The target was a STAS/SEC14 domain-containing protein from Flavobacteriaceae.

Target sequence: MIHSLTNNLLAVHELDIGVFRFYPNLVISEIKEGTVVTFEKALPLFSIGMEYYDMDTSLVYISDRKNSYSIDPTLHMEAKEIFSNLIGYGVVAYNEMSRKIAALEQKFVACPMGVFNSLDEAKIWAQDLLK

Starting binder sequence: MREAIKALLEFMIEQLRESVRRARRRRRGGRFSPRIDQYLEIIEEIIELIEDLLEMVEDDDDDDAEQILQHAAMLYRAAQYMQEMIDRIEAEER

Modelled complex:
């Protein structure tokens, strides 16, 4: 297995809402149990992302949903205005509720989106997008 | 506590269904709007998901009910946002 996207970890940020691992073309998130993610709650993450990625850098984001949390799906519409360079949104889901929520989120996501059973599958998908 | 959560989910479903019915009545005989139709379809999908969440509360064998309500509340807010977008388009048509 070769996942070149994760060979060069730039930083790990532990924010109030969770842990975010930043790579040159990829962010992987683990949100804390019970968190309610809204646009306002995501502002620190967006601020950090703007420091690492310029608009010429193709970016994929993977939400690794090991913990249960709620998300305002309209957040995706606002996030697109900030990160027009986002070319993929991946979700790793471990239960049916997470999969159903992700399916609805797709209506609000303006880039290619995928739902996967494992982080490895999501990374392979991201690598294909970034080719 | 579970019964209160079920009542809230049922209320959400009913409110959204009524909102969709009113909006579709306003659109009868009018010009087709792909944007409004798309927003109404999203609200209808939200209703279906909240109905699925209600079934999960009714099958209760653990302490998921509060988490299910949090999901439903976010979906309900998203549906209200879709309704606001429809209202803005209709106001511009006048």
């Amino acid at each position: 297995m070769i996942h070149s996207l994760t060979n060069n970890l730039l930083a790990v940020h532990e924010l109030d809402i969770g842990v975010f691992r930043f790579y040159p073309n990829l962010v992987i998130s683990e949100i804390k149990e019970g968190t309610v993610v809204t646009f306002e709650k995501a502002l620190p993450l967006f601020s950090i992302g703007m420091e690492y990625y310029d608009m010429d850098t193709s970016l994929v984001y993977i939400s690794d949903r090991k913990n249960s949390y709620s998300i305002d799906p309209t957040l995706h519409m606002e996030a697109k205005e900030i990160f027009s360079n986002l070319i993929g949104y991946g979700v790793v889901a471990y239960n049916e509720m997470s999969r159903k929520i992700a399916a609805l989120e797709q209506k609000f996501v303006a880039c290619p989106m995928g739902v996967f059973n494992s982080l490895d599958e999501a990374k392979i998908w991201a690598q294909d997008l970034l080719k | 506590m579970r019964e209160a959560i079920k009542a809230l989910l049922e209320f959400m479903i009913e409110q959204l269904r009524e909102s969709v019915r009113r909006a579709r009545r306003r659109r009868r005989g009018g010009r087709f709007s792909p944007r409004i139709d798309q927003y109404l379809e999203i609200i209808e999908e939200i209703i279906e998901l909240i109905e699925d969440l209600l079934e999960m509360v009714e099958d209760d064998d653990d302490d998921d009910a509060e988490q299910i309500l949090q999901h439903a509340a976010m979906l309900y807010r998203a549906a209200q946002y879709m309704q606001e977008m429809i209202d803005r388009i209709e106001a511009e048509e006048r």

All structures were predicted, and binding outcomes were computed from their interfaces rather than measured.

## Round 1: H71I

H71I was predicted to be very harmful. In the parent sequence, H71 on binder helix 3 rested against target S70 and I101, whereas the mutant could not be reliably placed on the target. Branched, nonpolar isoleucine was probably a poor substitute for a flat, polar ring beside this target loop.

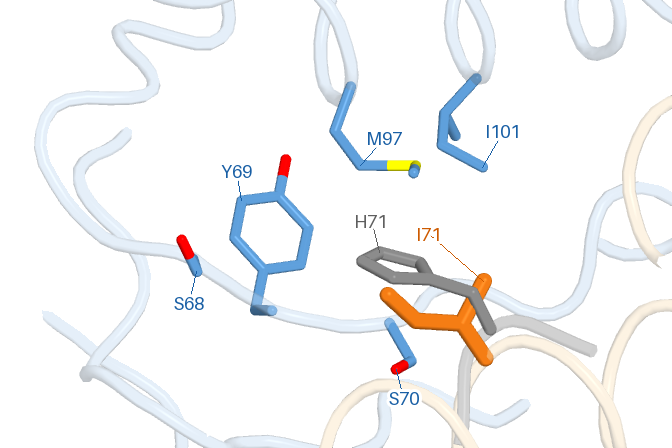
Binder H71I, with the old side chain in gray, the new one in orange, and target S68, Y69, S70, M97 and I101 in blue. Throughout, dashed lines are the polar contacts of just the one model drawn; the description keeps to bonds found in a majority of the models.

## Round 2: E45D/Q67N/H71I

The calculation strongly disfavored E45D/Q67N/H71I. The first two mutations shortened side chains that had made polar contacts: a salt bridge from E45 on helix 2 to target K107, and a hydrogen bond from Q67 on helix 3 to target S68. No dependable complex emerged, but H71I alone had been enough to cause that.

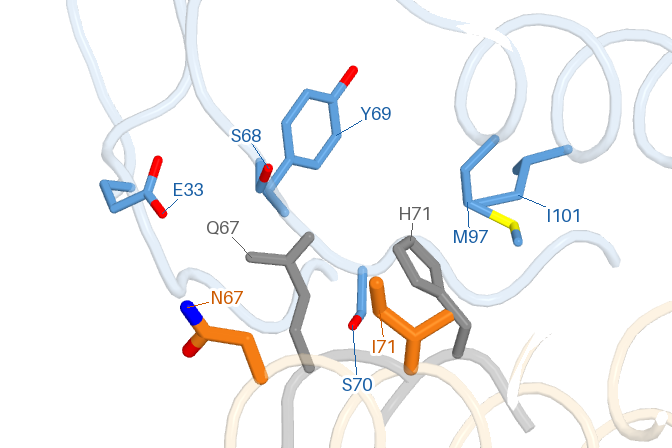
Binder H71I and Q67N near target E33, S68, Y69 and S70.

## Round 3: Q67S

Q67S was predicted to weaken binding. Glutamine had hydrogen-bonded to target S68, while serine only grazed target S68 and S70. Its hydroxyl group presumably lay too close to the binder backbone to span the gap.

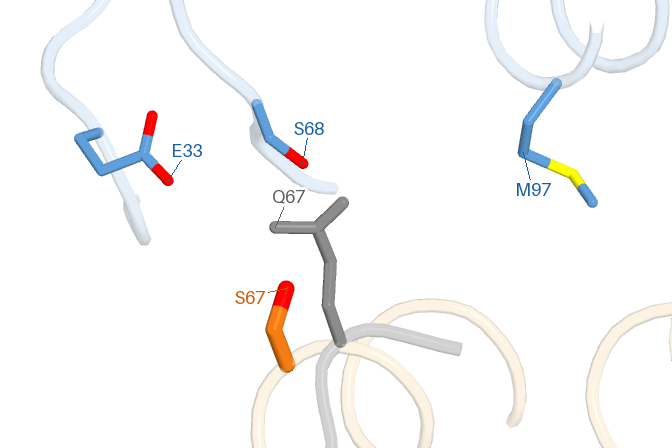
Binder Q67S with target E33, S68 and M97.

## Round 4: Q67N/H71I

Q67N/H71I was predicted to weaken binding greatly. The original pair had engaged target S68, S70 and I101, and without them the binder's position became uncertain. Any effect of Q67N was masked by H71I.

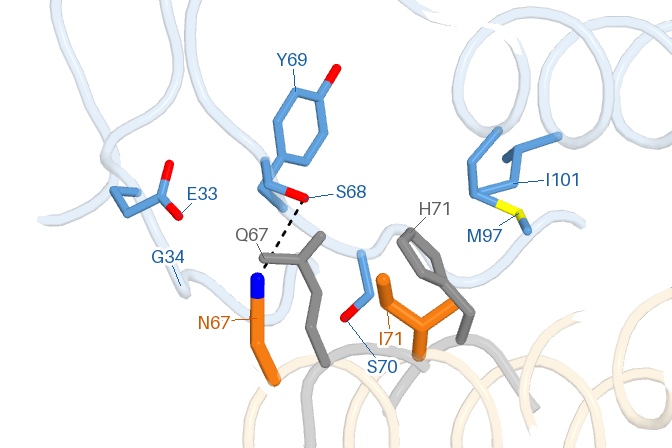
Binder Q67N and H71I beside target E33, G34, S68 and S70.

## Round 5: L49M/R77H

L49M/R77H was heavily disfavored by the calculation. L49 on binder helix 2 had nestled among target K100, I101 and L104, whereas R77 on helix 3 had no persistent partner. Exchanging leucine for the more flexible methionine may have spoiled that fit, although the mutations were not separated and the modelled complex was too uncertain to interpret.

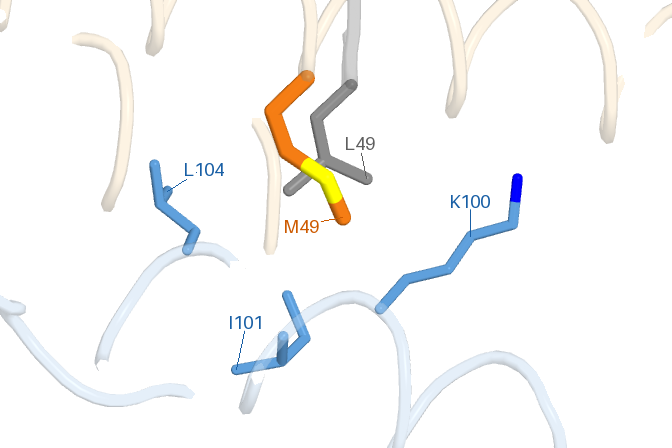
Binder L49M with target K100, I101 and L104.

## Round 6: E45R/L49K/M56I

A large loss of binding was predicted for E45R/L49K/M56I, all on helix 2. Arginine reversed the charge facing target K107, lysine brought a charge to the hydrophobic surface of target I101 and L104, and isoleucine replaced a methionine that had touched target M97. No reliable arrangement was found, and either new positive charge could have been responsible.

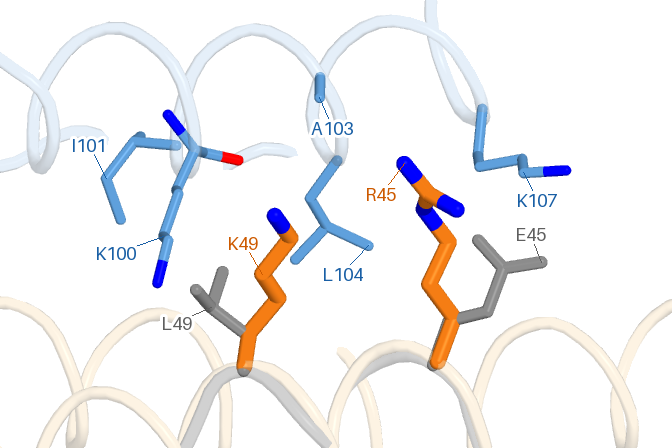
Binder E45R and L49K, overlaid on the parent's pose, with target K100, I101, L104 and K107.

## Round 7: M56Q/H71I

M56Q/H71I was predicted to be highly harmful. Polar glutamine replaced the methionine lying against target M97, and the histidine next to target S70 was again removed. The binder had no well-defined placement, as with H71I alone, so little was learned about M56Q.

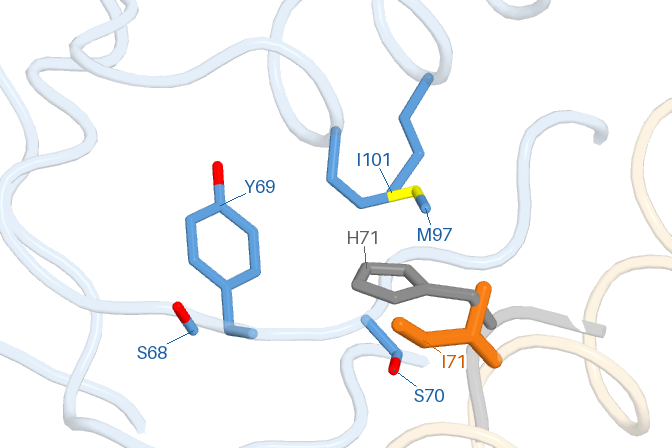
Binder H71I among target S68, Y69, S70, M97 and I101.

## Round 8: E18V/M74L/D87A

The calculation disfavored E18V/M74L/D87A. M74 on binder helix 3 had lain across target V36, I71 and D72; leucine kept the first two but exchanged D72 for target S70. Binder M82 also gained contact with target M77. Positions 18 (helix 1) and 87 (helix 3) made no lasting target contact before or after, which suggested M74L as the cause without establishing it.

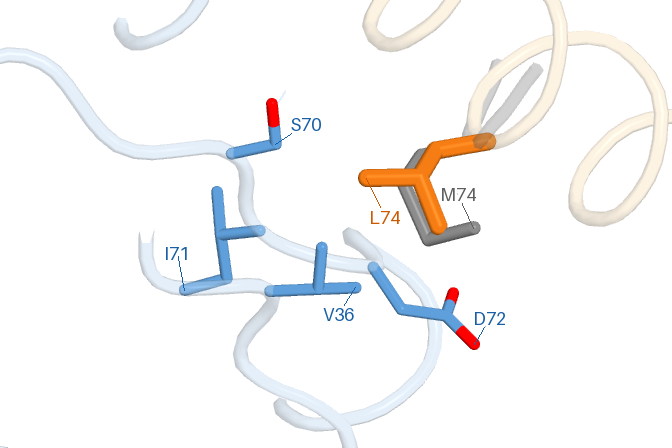
Binder M74L against target V36, S70, I71 and D72.

## Round 9: I68V/H71S

Binding was predicted to be much weaker with I68V/H71S, both on helix 3. Binder I68 had no regular target contact, but H71 had met target S70 and I101, and the mutant gave no trustworthy complex. If H71S was responsible, a small polar side chain replaced the ring no better than a hydrophobic one had.

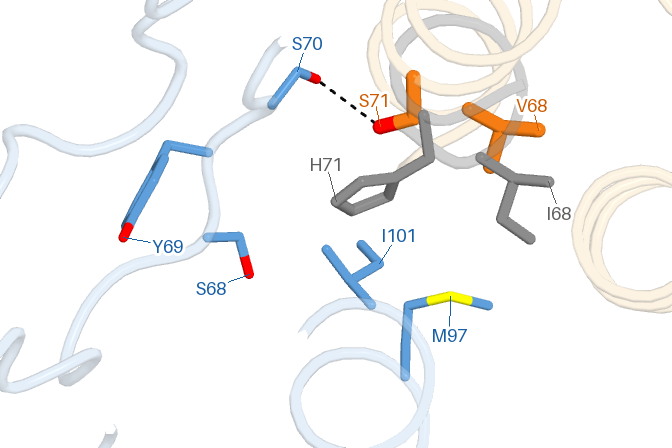
Binder I68V and H71S near target S68, Y69, S70 and I101.

## Round 10: L53S

L53S was strongly disfavored by the calculation. This helix 2 leucine had leaned on target M97, and with serine the binding mode was unresolved. The target methionine apparently needed a larger, more hydrophobic partner.

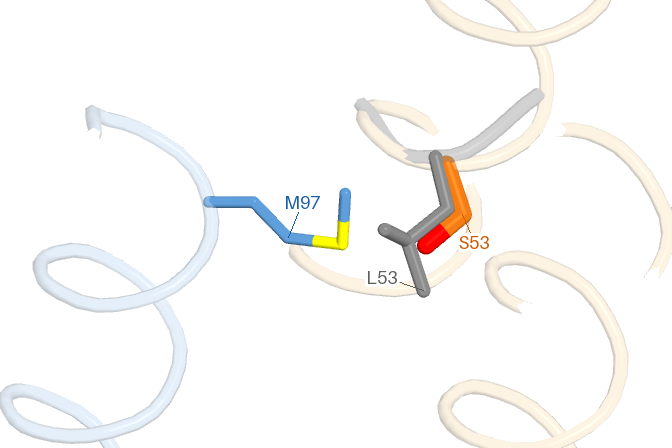
Binder L53S, superimposed on the parent's pose, beside target M97.

## Round 11: I46V

I46V, on helix 2, was predicted to be harmful. Both side chains touched target L104, so the contacts did not explain the difference. Valine, one carbon smaller, may have filled the space less snugly.

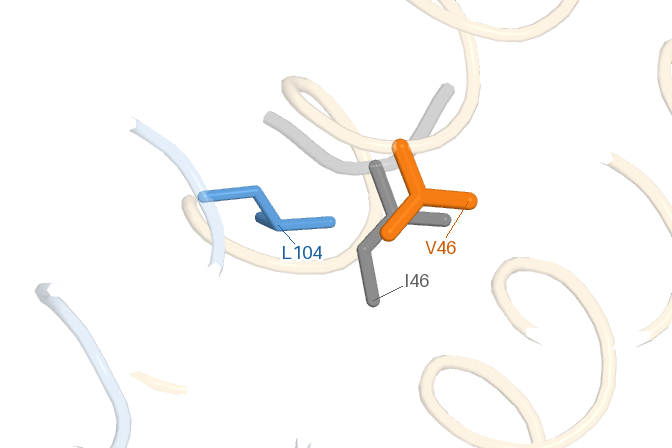
Binder I46V next to target L104.

## Round 12: L49W

L49W was predicted to weaken binding severely. Leucine had fitted against target K100, I101 and L104, but the tryptophan mutant could not be positioned with confidence. The indole ring was probably too bulky for this site, despite being hydrophobic.

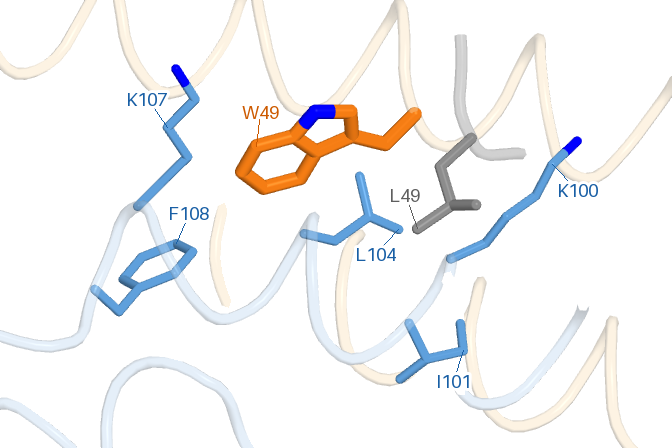
Binder L49W with target K100, I101, L104, K107 and F108.

## Round 13: L49E/M74K/L75W

The calculation sharply disfavored L49E/M74K/L75W. Charged residues replaced binder L49, which had faced target I101 and L104, and binder M74, which had faced target V36 and I71. A much larger ring replaced L75 on helix 3, another partner of target L104. No convincing complex resulted, and any of the three could have disrupted the packing. The starting design remained the parent sequence.

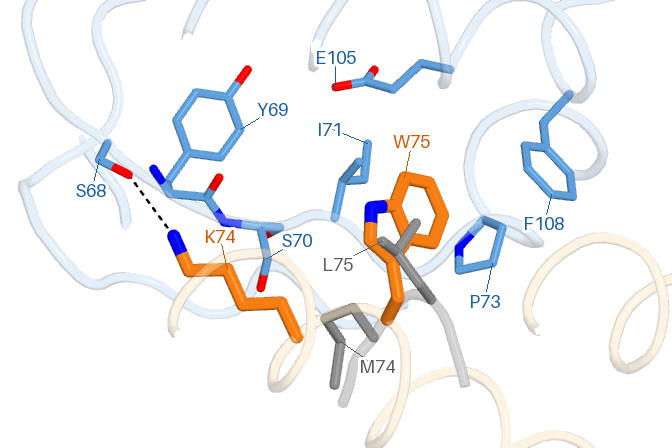
Binder M74K and L75W near target S70, I71, P73 and F108.

## Round 14: Q70N

Q70N was predicted to strengthen binding. Glutamine at this helix 3 position had only brushed target G34, V36 and S70. Asparagine settled against target V36, and binder M74 gained contact with target S70. The shorter amide may have let the helix sit more closely against the target loops. This mutant became the parent sequence.

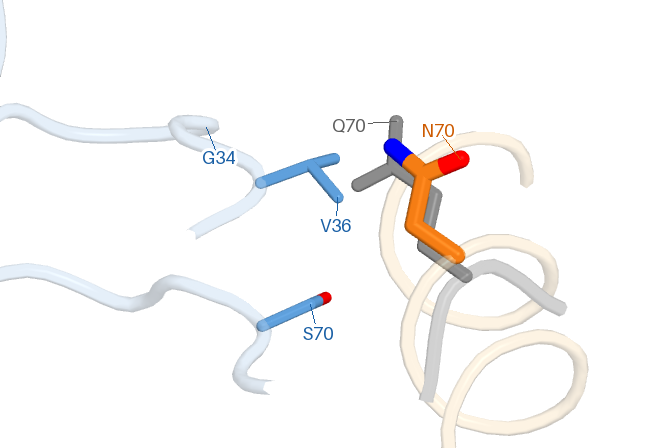
Binder Q70N with target G34, V36 and S70.

## Round 15: L53Y/D61P

L53Y/D61P was favored by the calculation. Tyrosine kept leucine's contact with target M97 and also reached target I101, while position 61, in a binder loop, had no stable target contact in either form. Binder D52 gained contact with target M97, and binder L75 with target I101. Binder H71 came to rest on target Y69, giving up target I101 and its hydrogen bonds to target S70.

Broader coverage of the hydrophobic patch by tyrosine would fit both this result and that of L53S, although proline might have contributed by stiffening the loop. Both mutations were carried forward.

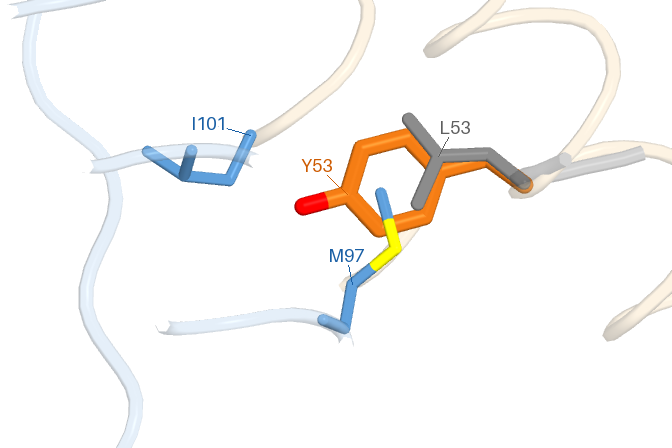
Binder L53Y beside target M97 and I101.

## Round 16: E45D/H71I/M82A

E45D/H71I/M82A was predicted to be very harmful. Aspartate scarcely reached target K107, losing the salt bridge, and alanine on helix 3 lost methionine's contact with target F108. Isoleucine touched target S70 and made a backbone hydrogen bond to it, but lacked histidine's hydrogen bond to target S68 and its packing against Y69. Binder L49 also lost contact with target M97. The penalty could not be assigned to any one of these losses.

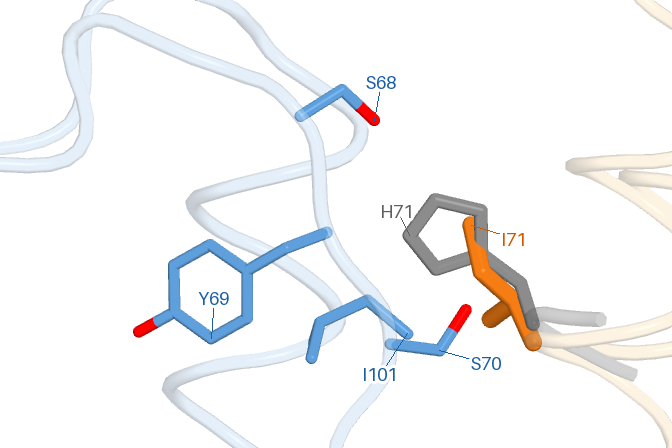
Binder H71I with target S68, Y69, S70 and I101.

## Round 17: E18V/V20A/Q67N

E18V/V20A/Q67N was predicted to be helpful. In the parent sequence, Q67 had hydrogen-bonded to target E33 and S68 and touched target G34. Asparagine instead bonded to both the side chain and the backbone of target S68, perhaps anchoring that loop more precisely. The two helix 1 positions had no consistent target contact, but indirect effects could not be excluded. All three mutations entered the parent sequence.

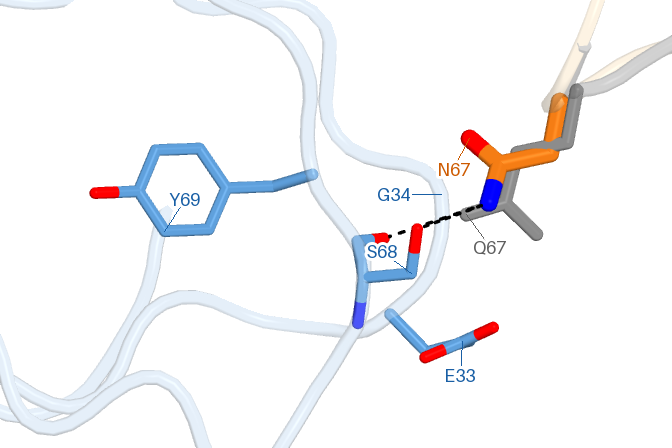
Binder Q67N near target E33, G34, S68 and Y69.

## Round 18: E45D/H71I

The calculation strongly disfavored E45D/H71I. This time aspartate preserved the salt bridge to target K107. Isoleucine, however, retained only the contact with target S70, losing the hydrogen bonds to target S68 and the Y69 backbone, which its side chain could not form. Binder L49 also parted from target M97 and I101, and binder M74 from target V36. Together with round 1, this pointed to histidine's removal as the main cause.

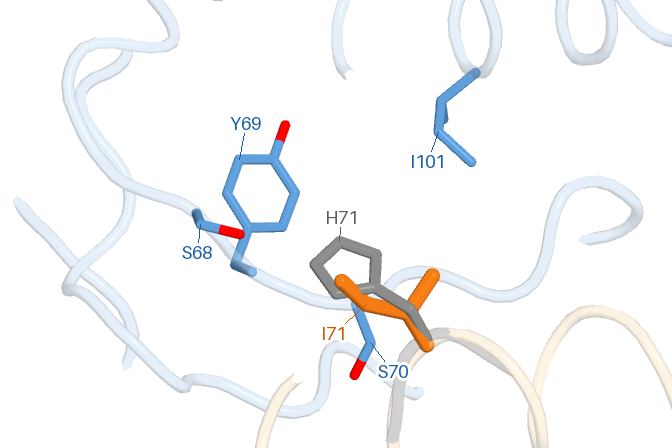
Binder H71I alongside target S68, Y69, S70 and I101.

## Round 19: Q38F/I46V

Weaker binding was predicted for Q38F/I46V, both on helix 2. Phenylalanine made a new contact with target K107, and binder E41 gained a salt bridge to the same lysine. Valine still touched target L104, but binder N67 lost its hydrogen bond to the target S68 backbone. The added contacts may have failed to offset I46V, which had been disfavored alone. Neither mutation was kept.

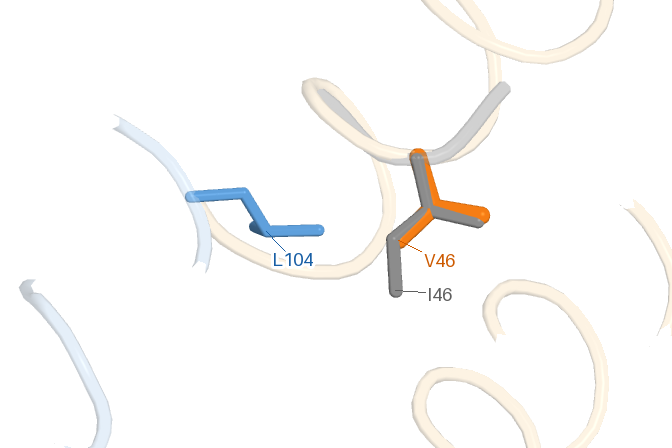
Binder I46V against target L104.

## Final design

The best design arose in round 17 and carried E18V/V20A/L53Y/D61P/Q67N/Q70N. The calculation favored it by a wide margin over the starting design, and its interface was predicted with confidence.

Final binder sequence: MREAIKALLEFMIEQLRVSARRARRRRRGGRFSPRIDQYLEIIEEIIELIEDYLEMVEDDPDDDAENILNHAAMLYRAAQYMQEMIDRIEAEER

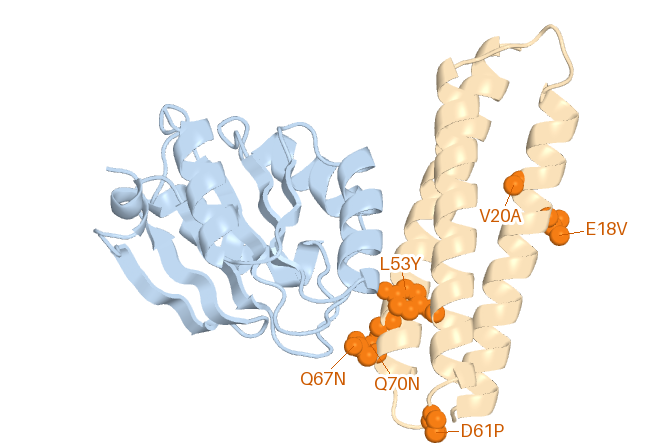
The final complex, with the target in pale blue, the binder in pale orange, and side chains differing from the start as orange spheres.

## What the predictions favored

Along the target's helical surface from M97 to F108, the predictions favored well-fitted, largely hydrophobic side chains, supplied by binder I42, I46, L49, Y53, M56, L75 and M82. Size appeared to matter: isoleucine was preferred to valine at 46, leucine to tryptophan at 49, and leucine to serine at 53, where tyrosine, introduced with D61P, did better still. Beside this patch, acidic binder E45 and D52 paired with target K107 and K100.

At the target loops, the favored side chains were polar and of suitable reach. Binder H71 had the clearest support, and in the final model it packed against target Y69 and S70 while hydrogen-bonding to S68 and the Y69 backbone. Binder N70, against target V36, was the only mutation predicted to help on its own, while binder N67 bonded to target S68. Further along helix 3, M74 covered target V36 and S70 to D72, R77 paired with target D72, A78 met target P73, and Y81 lay on target T74 and M77.

The predictions argued against replacing binder H71, placing serine at 53 or 67, trimming I46 or putting a bulky ring at 49. Designs with methionine or a charge at 49, leucine or lysine at 74, arginine at 45 or alanine at 82 were also disfavored, although these mutations were examined only in combinations.